Nanobody variants against a GspG C-terminal domain-containing protein

Target, a type II secretion system protein GspG C-terminal domain-containing protein from Candidatus Amesbacteria: MSIIGVLAGSTVLISISTNLQRGRDTKRKADLTAIQSALEIYRSDIGAYPAGTGTLSPTYMGTVPTDPKTKQAYAFTPAGTAYILCATLENPAGAYCVSNP

Starting nanobody, numbered sequentially rather than by an antibody scheme: QVQLQESGGGLVQAGGSLRLSCAASGSTSSIFMMGWYRQAPGKLRELVAAITSGGTTLYADSVKGRFTISRDNAKNTVYLQMNSLKAEDTAVYYCNALSLLDGKINEYWGQGTQVTVSS

Modelled complex:
């Protein structure tokens, strides 16, 4: 980063940061969709959702994706034949949650 | 940075009702999900019900239709209305909250409140 970028390019730095946040948020949403697909196959085989998304690997997903920034697992709250699965978005900041069909 | 305080537990006869409350204090603006778990002696802690800040609810199959979770977002308080109580509902009920701080998800637990259903 140059000194010029700090003073005159504050709009440029904000734009780059916003685009990186949107890219990570897009991945987060795609990851939740992929996890949901694996969860449905698991439920079809087992009759209930697993206690954690880690159980999906390797049989139902090769690797369970994690948050692209924090590297943490996405928040998964199962209840037998139902669940809530959440990601933490950056732009706008907040939780993005999906549930079983 | 979040403290959870449960109330409303007690002894009740089968078929009766109880209403549990859980008040959150501290850094509550980042809470995105609250809920109730329960643990009976010799059993694992299990989810009972959860509610997101957006109002999406989740219920264990064993309580669906009998229990209702609700949230007062202004008070950061969740309620569990428990109707048609059965002996198998006897457990310590724990409030749970998930919060988002600096991109990390944090989990908080209350101290628990005893619910005893007598026949």
């Amino acid at each position: 980063m140059s000194i010029i970028g700090v003073l005159a390019g504050s709009t440029v730095l904000i734009s780059i940061s916003t685009n990186l946040q949107r890219g990570r948020d897009t991945k987060r949403k795609a990851d939740l969709t992929a996890i949901q697909s694996a969860l449905e196959i698991y439920r079809s085989d087992i009759g209930a959702y697993p206690a954690g998304t880690g159980t999906l690997s390797p049989t139902y997903m090769g690797t369970v994706p994690t948050d692209p920034k924090t590297k943490q697992a996405y928040a998964f709250t199962p209840a037998g034949t139902a669940y809530i699965l959440c990601a933490t978005l950056e732009n706008p900041a907040g939780a993005y949650c999906v549930s079983n069909p | 940075q979040v403290q959870l305080q449960e109330s409303g537990g007690g002894l009740v006869q089968a078929g009766g009702s109880l209403r549990l409350s859980c008040a959150a204090s501290g850094s509550t603006s980042s809470i995105f999900m609250m809920g109730w778990y329960r643990q009976a002696p010799g059993k694992l802690r299990e989810l009972v019900a959860a509610i997101t800040s957006g109002g999406t609810t989740l219920y264990a199959d064993s309580v669906k239709g009998r229990f209702t979770i609700s949230r007062d977002n202004a008070k950061n308080t969740v309620y569990l209305q428990m109707n048609s109580l059965k002996a198998e509902d006897t457990a310590v009920y724990y409030c749970n909250a998930l919060s988002l701080l600096d991109g990390k998800i944090n989990e908080y637990w209350g101290q628990g409140t005893q619910v005893t259903v007598s026949s």

Nothing was measured experimentally; all structures and binding effects are computational predictions.

Variant 1. F32Y added a hydroxyl to the binder's Phe32, in CDR1, which rested against target Cys86 and Ala95. Its predicted effect on binding was neutral. Tyr32 kept both contacts, suggesting that the ring was what mattered. Elsewhere, binder Thr52 reached target Cys97, while binder Leu100 and Ile105 lost touch with target Gly94 and Thr88, respectively. The starting design remained the running best.

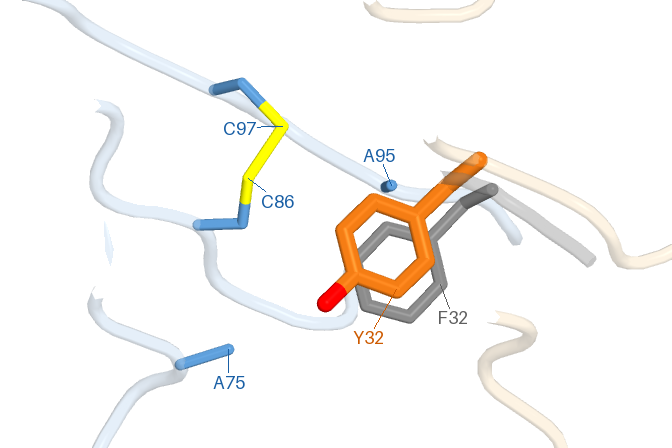
F32Y near target Cys86 and Ala95, with the old side chain gray, the new one orange and target residues blue. The close-ups each come from a single predicted structure, whose polar contacts are dashed; the description keeps to bonds found in a majority of the models.

Variant 2. M33G removed the side chain of binder Met33, a CDR1 residue lying against target Ile84. Under this mutation, predicted affinity fell sharply. No reliable complex was obtained. Glycine probably left the hydrophobic Ile84 uncovered and may also have loosened the binder's backbone. Met33 was kept.

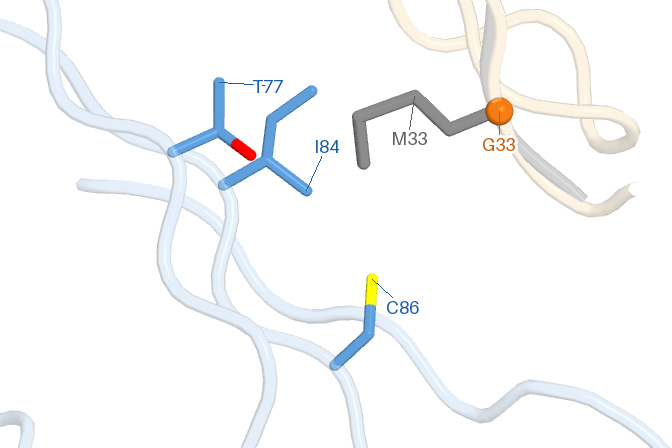
M33G laid onto the earlier design's pose, with target Thr77, Ile84 and Cys86.

Variant 3. F32L replaced the binder's ring over target Cys86 and Ala95 with a branched aliphatic chain. The predicted binding outlook was strongly negative. The model could not place the nanobody with confidence. Since tyrosine had been tolerated, this patch seemed to need a broad, flat ring, beyond simple hydrophobicity. Phe32 stayed.

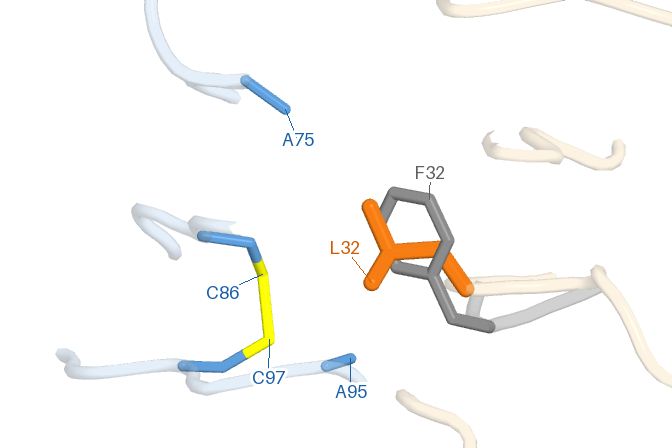
F32L beside target Ala75, Cys86, Ala95 and Cys97.

Variant 4. L100Y changed binder Leu100, in CDR3, which touched target Thr88 and Gly94. Upon this mutation, the complex was predicted to form about as readily. Tyr100 still met Thr88 but not Gly94; binder Thr52 gained target Cys97, and binder Ile105 lost Thr88. The larger side chain apparently found room but nothing extra to hold, and it was not adopted.

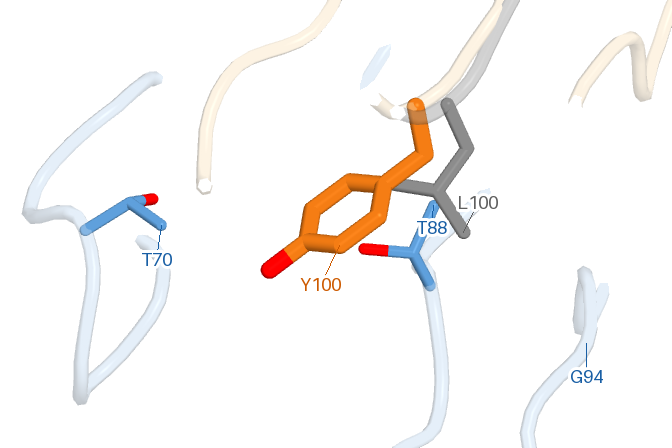
L100Y with target Thr70, Thr88 and Gly94.

Variant 5. L98H put a polar ring in place of binder Leu98, a CDR3 residue with no steady target contact. The computed effect on binding was neutral. His98 only grazed target Ala75, probably too lightly to matter. The running best was unchanged.

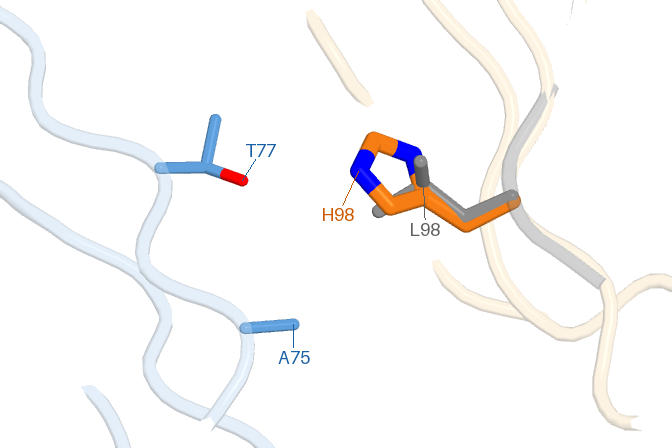
L98H near target Ala75 and Thr77.

Variant 6. L58Y altered binder Leu58, in CDR2, which nestled among the target's strand residues Thr77, Ala79, Ala82, Tyr83 and Ile84. Under L58Y, modelled affinity dropped steeply. The binding arrangement became uncertain. Leucine appeared to fill a closely fitted site where a longer, rigid ring had no room. The mutation was dropped.

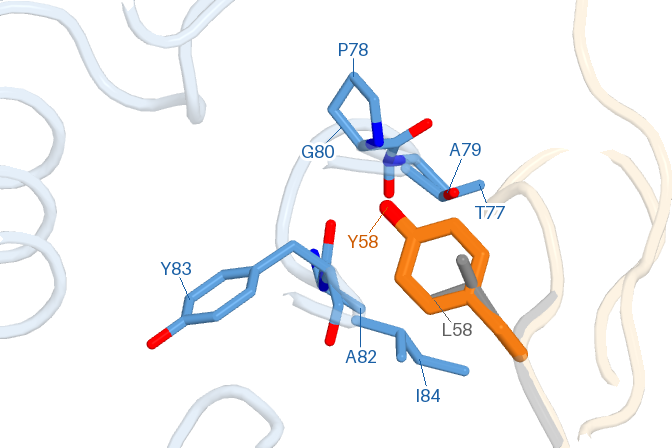
L58Y laid onto the earlier design's pose, among target Thr77, Ala79, Ala82, Tyr83 and Ile84.

Variant 7. L58W placed an indole at the same binder position, where leucine touched the target from Thr77 to Ile84. The outlook for binding was computed to be strongly negative. Again no dependable pose emerged. Two different aromatics had now fared alike, pointing to size and shape rather than tyrosine's hydroxyl as the problem. Leu58 was retained.

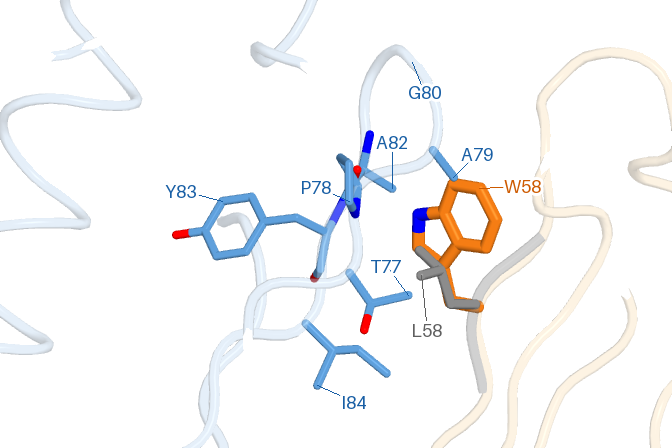
L58W laid onto the earlier design's pose, with target Thr77, Ala79, Ala82, Tyr83 and Ile84.

Variant 8. M33F exchanged the binder's flexible methionine against target Ile84 for a ring. With it, the complex was predicted to form less readily. Phe33 kept Ile84 and added target Thr77, and binder Thr52 reached target Cys97, so the contacts alone did not explain the decline. A rigid ring may have fitted less comfortably than a chain able to bend. Met33 stayed.

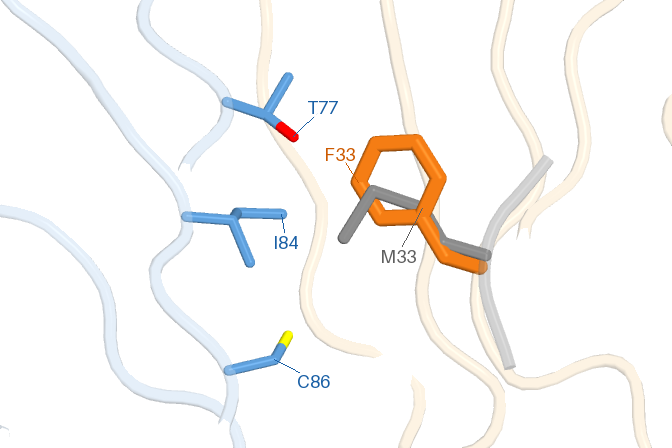
M33F beside target Thr77, Ile84 and Cys86.

Variant 9. L98P introduced proline at binder Leu98, which had no lasting contact with the target. The predicted effect was highly unfavorable for binding. The complex could not be modelled reliably. Proline restricts the backbone and lacks an amide hydrogen, so it may have distorted the base of CDR3. It was discarded.

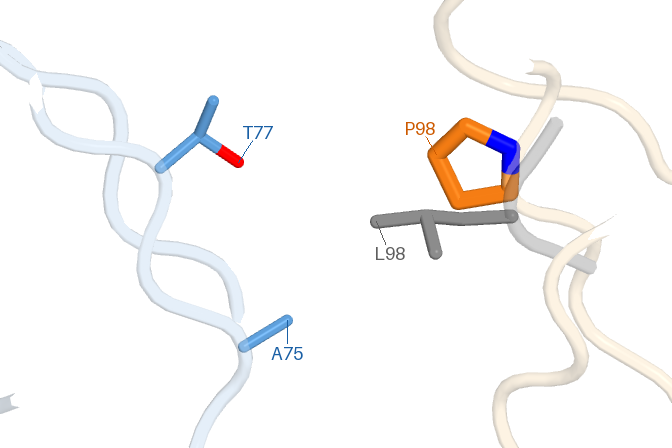
L98P with target Ala75 and Thr77.

Variant 10. L98F gave the same non-contacting binder position a larger hydrophobic side chain. Under this mutation, expected affinity went down. Phe98 made no steady target contact either, leaving the loss unexplained by the interface. It may have crowded its binder neighbors in a way that the smaller histidine had not. Leu98 was kept.

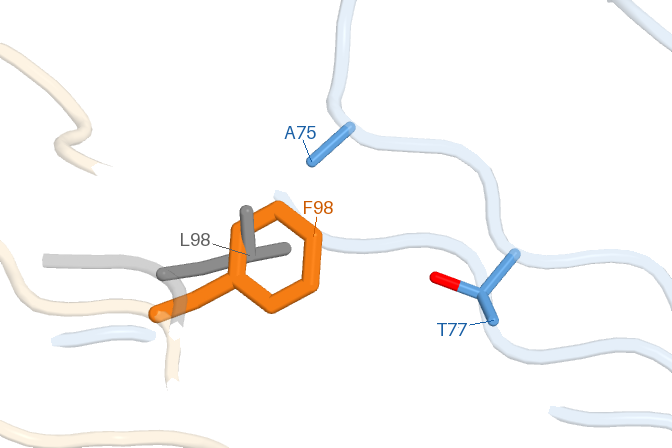
L98F near target Ala75 and Thr77.

Variant 11. T52S removed a methyl group from binder Thr52, in CDR2, which leaned on target Ile84. The modelled binding outlook was strongly negative. No trustworthy placement was found. Serine preserved the hydroxyl, so the missing methyl was the likely cause, through lost packing against Ile84 or lost support for the CDR2 backbone. Thr52 remained.

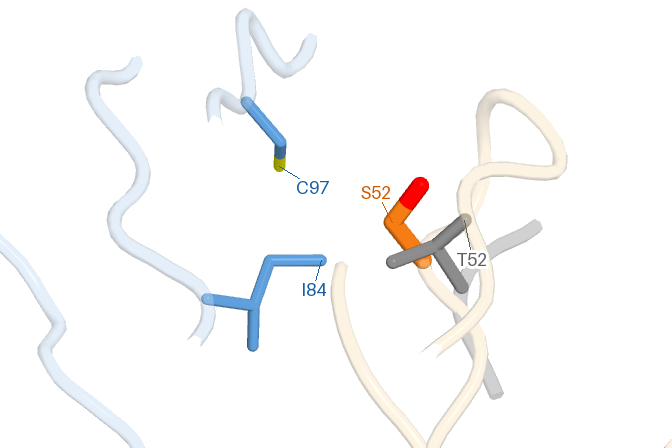
T52S beside target Ile84 and Cys97.

Variant 12. M33W put the largest aromatic side chain where binder Met33 met target Ile84. Upon this mutation, the complex was predicted to form far less readily. Its geometry could not be settled. With glycine and phenylalanine also unfavorable, the site appeared to need filling, but by something slender. The starting design was still the running best.

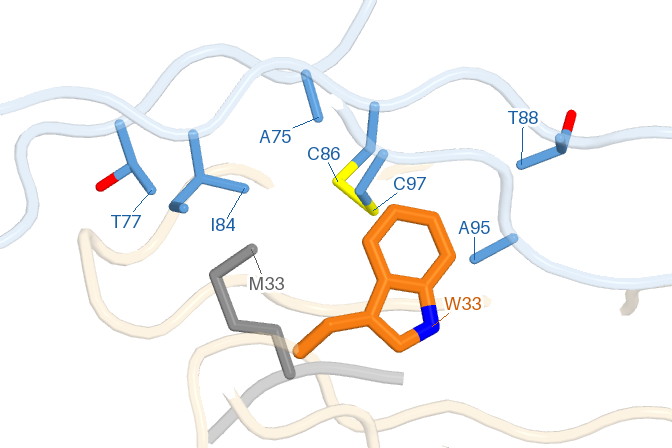
M33W with target Ala75, Thr77, Ile84 and Cys86.

Variant 13. I105T made binder Ile105, a CDR3 residue touching target Thr88, smaller and more polar. The predicted effect was favorable for binding. Thr105 gave up Thr88 and formed a backbone hydrogen bond to target Gln72, while binder Lys104 came against target Thr70. The smaller residue may have let CDR3 settle toward this target loop. I105T was carried forward as the running best.

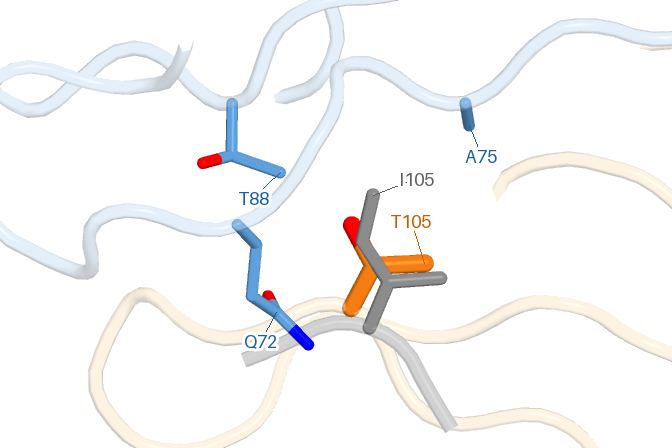
I105T with target Gln72, Ala75 and Thr88.

Variant 14. T105L returned a hydrophobic chain to binder position 105, where threonine made the backbone hydrogen bond to target Gln72. Under T105L, computed affinity went down. Leu105 kept that bond and added target Ala75. Binder Phe32 also reached Ala75 and binder Met33 reached target Thr77, while binder Leu100 lost target Gly94. The backbone bond alone therefore seemed insufficient to explain threonine's advantage; small size or polarity probably contributed. Thr105 stayed.

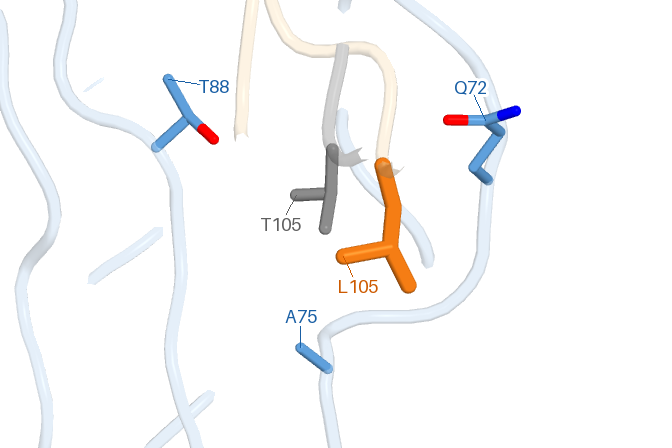
T105L beside target Gln72, Ala75 and Thr88.

Variant 15. G103L added a side chain to binder Gly103, in CDR3, whose backbone hydrogen-bonded to target Thr88. The predicted binding outlook was positive. In place of that bond, Leu103 lay against target Lys69, Thr88 and Glu90. Binder Met33 gained target Thr77, and binder Lys104 lost a contact with target Gln72. Lysine and glutamate have nonpolar stems beneath their charged tips, which leucine plausibly covered. The running best became I105T+G103L.

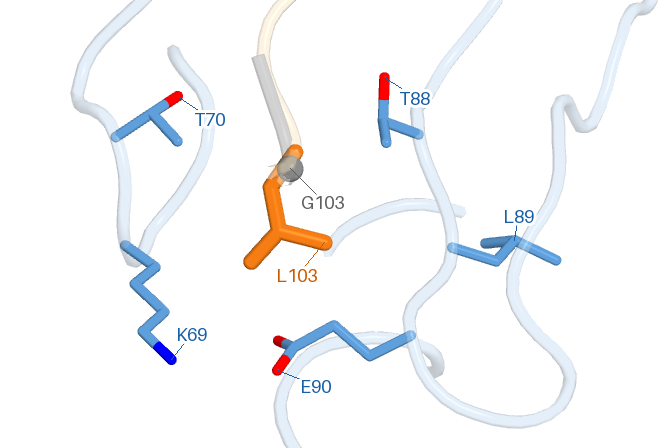
G103L among target Lys69, Thr70, Thr88 and Glu90.

Variant 16. L100T shortened binder Leu100, which by then touched target Thr88, Gly94 and Ala95. Upon this mutation, the complex was predicted to form more readily. Thr100 both pressed against Thr88 and hydrogen-bonded to it, although the Gly94 and Ala95 contacts were gone and binder Leu103 no longer met Thr88. A short polar side chain seemed to suit the target's threonine, offering a bond that neither leucine nor tyrosine had made. L100T joined the running best.

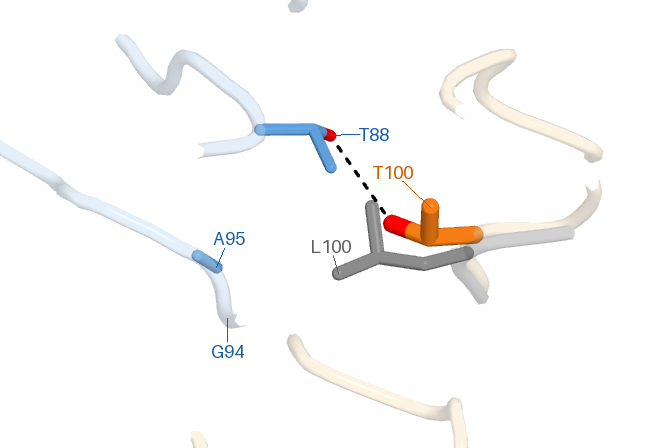
L100T with target Thr88, Gly94 and Ala95.

Variant 17. F32L was tried on the remodelled CDR3 background, where binder Phe32 still covered target Cys86 and Ala95. Its computed effect was unfavorable for binding. This time a pose was obtained, but Leu32 lost Cys86 and only brushed target Thr88 and Ala95. The CDR3 mutations may have cushioned the loss, yet leucine still appeared unable to cover the ring's patch. Phe32 was retained.

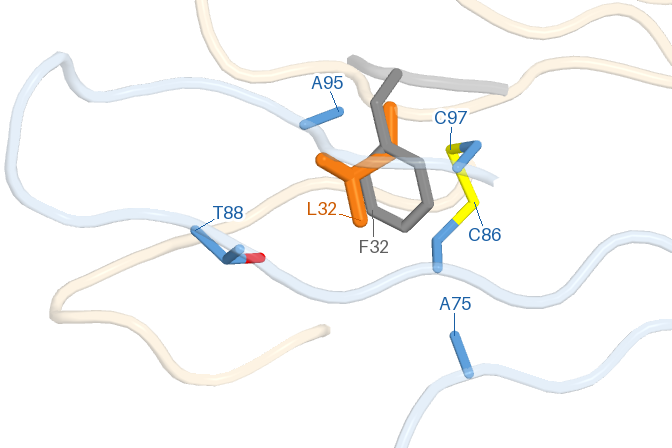
F32L near target Cys86, Thr88 and Ala95.

Variant 18. L103Y enlarged binder Leu103, which rested on target Lys69 and Glu90. Under this mutation, predicted affinity held about steady. Tyr103 kept Glu90 and traded Lys69 for target Ala93. Binder Phe32 gained target Cys97, and binder Thr100 gained target Gly94 and Ala95 but lost its hydrogen bond to Thr88; binder Lys104 left target Thr70. Gains and losses presumably cancelled, and Leu103 was kept.

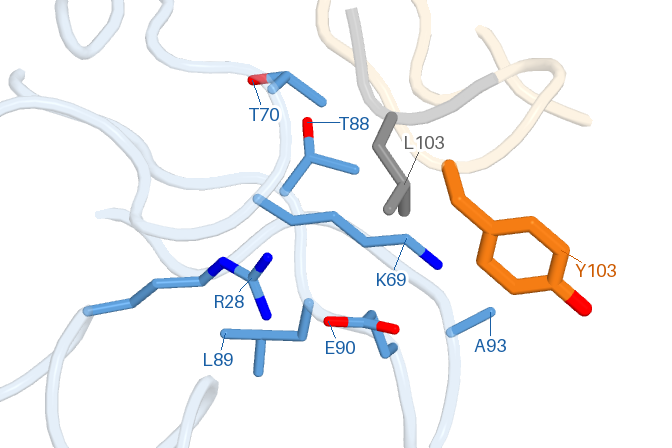
L103Y with target Lys69, Thr88, Glu90 and Ala93.

Variant 19. T105M put a long, flexible chain at binder Thr105, whose backbone bonded to target Gln72. The modelled binding outlook was negative. Met105 preserved that bond and reached target Ala75, Ala87 and Thr88, but binder Thr100 lost its hydrogen bond to Thr88. As with leucine, added hydrophobic contact did not pay, here perhaps because it disturbed a neighboring polar interaction. Thr105 remained.

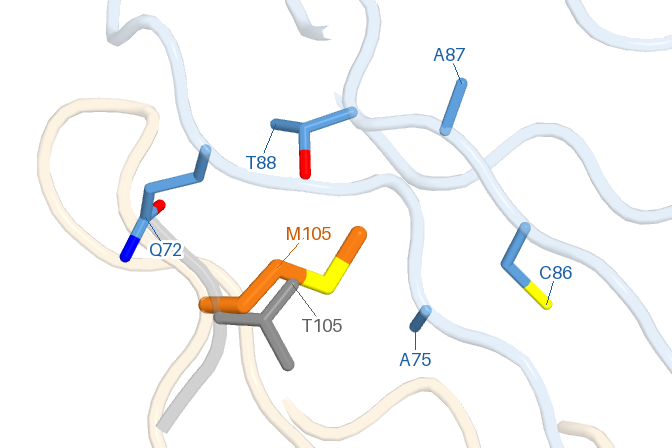
T105M beside target Gln72, Ala75, Ala87 and Thr88.

The best design overall was L100T+G103L+I105T, with a confidently modelled interface and far better predicted binding than the start: QVQLQESGGGLVQAGGSLRLSCAASGSTSSIFMMGWYRQAPGKLRELVAAITSGGTTLYADSVKGRFTISRDNAKNTVYLQMNSLKAEDTAVYYCNALSTLDLKTNEYWGQGTQVTVSS

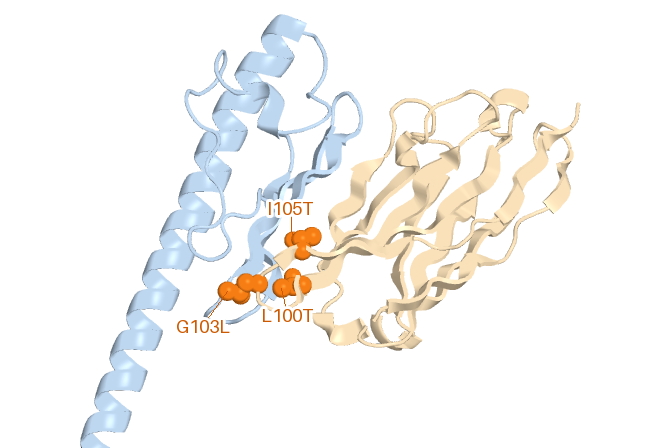
The final complex, with the target pale blue, the binder pale orange and side chains that differ from the start as orange spheres.

The predictions favored leaving the binder's contacts with the target's strands as they began. Position 58 wanted leucine in the site around target Thr77, Ala79, Ala82, Tyr83 and Ile84. Target Ile84 was best served by the flexible binder Met33 and the methyl-bearing Thr52, and target Cys86 and Ala95 by an aromatic ring, phenylalanine or tyrosine, at binder position 32. In the framework, Leu47 lay against target Thr77 and Ala79, and Asp61 hydrogen-bonded to target Thr81, though neither was varied.

The predicted gains came from CDR3: a short hydrogen-bonding side chain at 100 for target Thr88, leucine or tyrosine at 103 beside target Glu90, and a small polar threonine at 105, with its backbone bonded to target Gln72 and neighboring Lys104 against target Thr70. The predictions argued against large aromatics at binder positions 33 and 58, trimming 33 or 52, leucine at 32, proline or phenylalanine at 98, and larger hydrophobic chains at 105, even when these touched more of the target.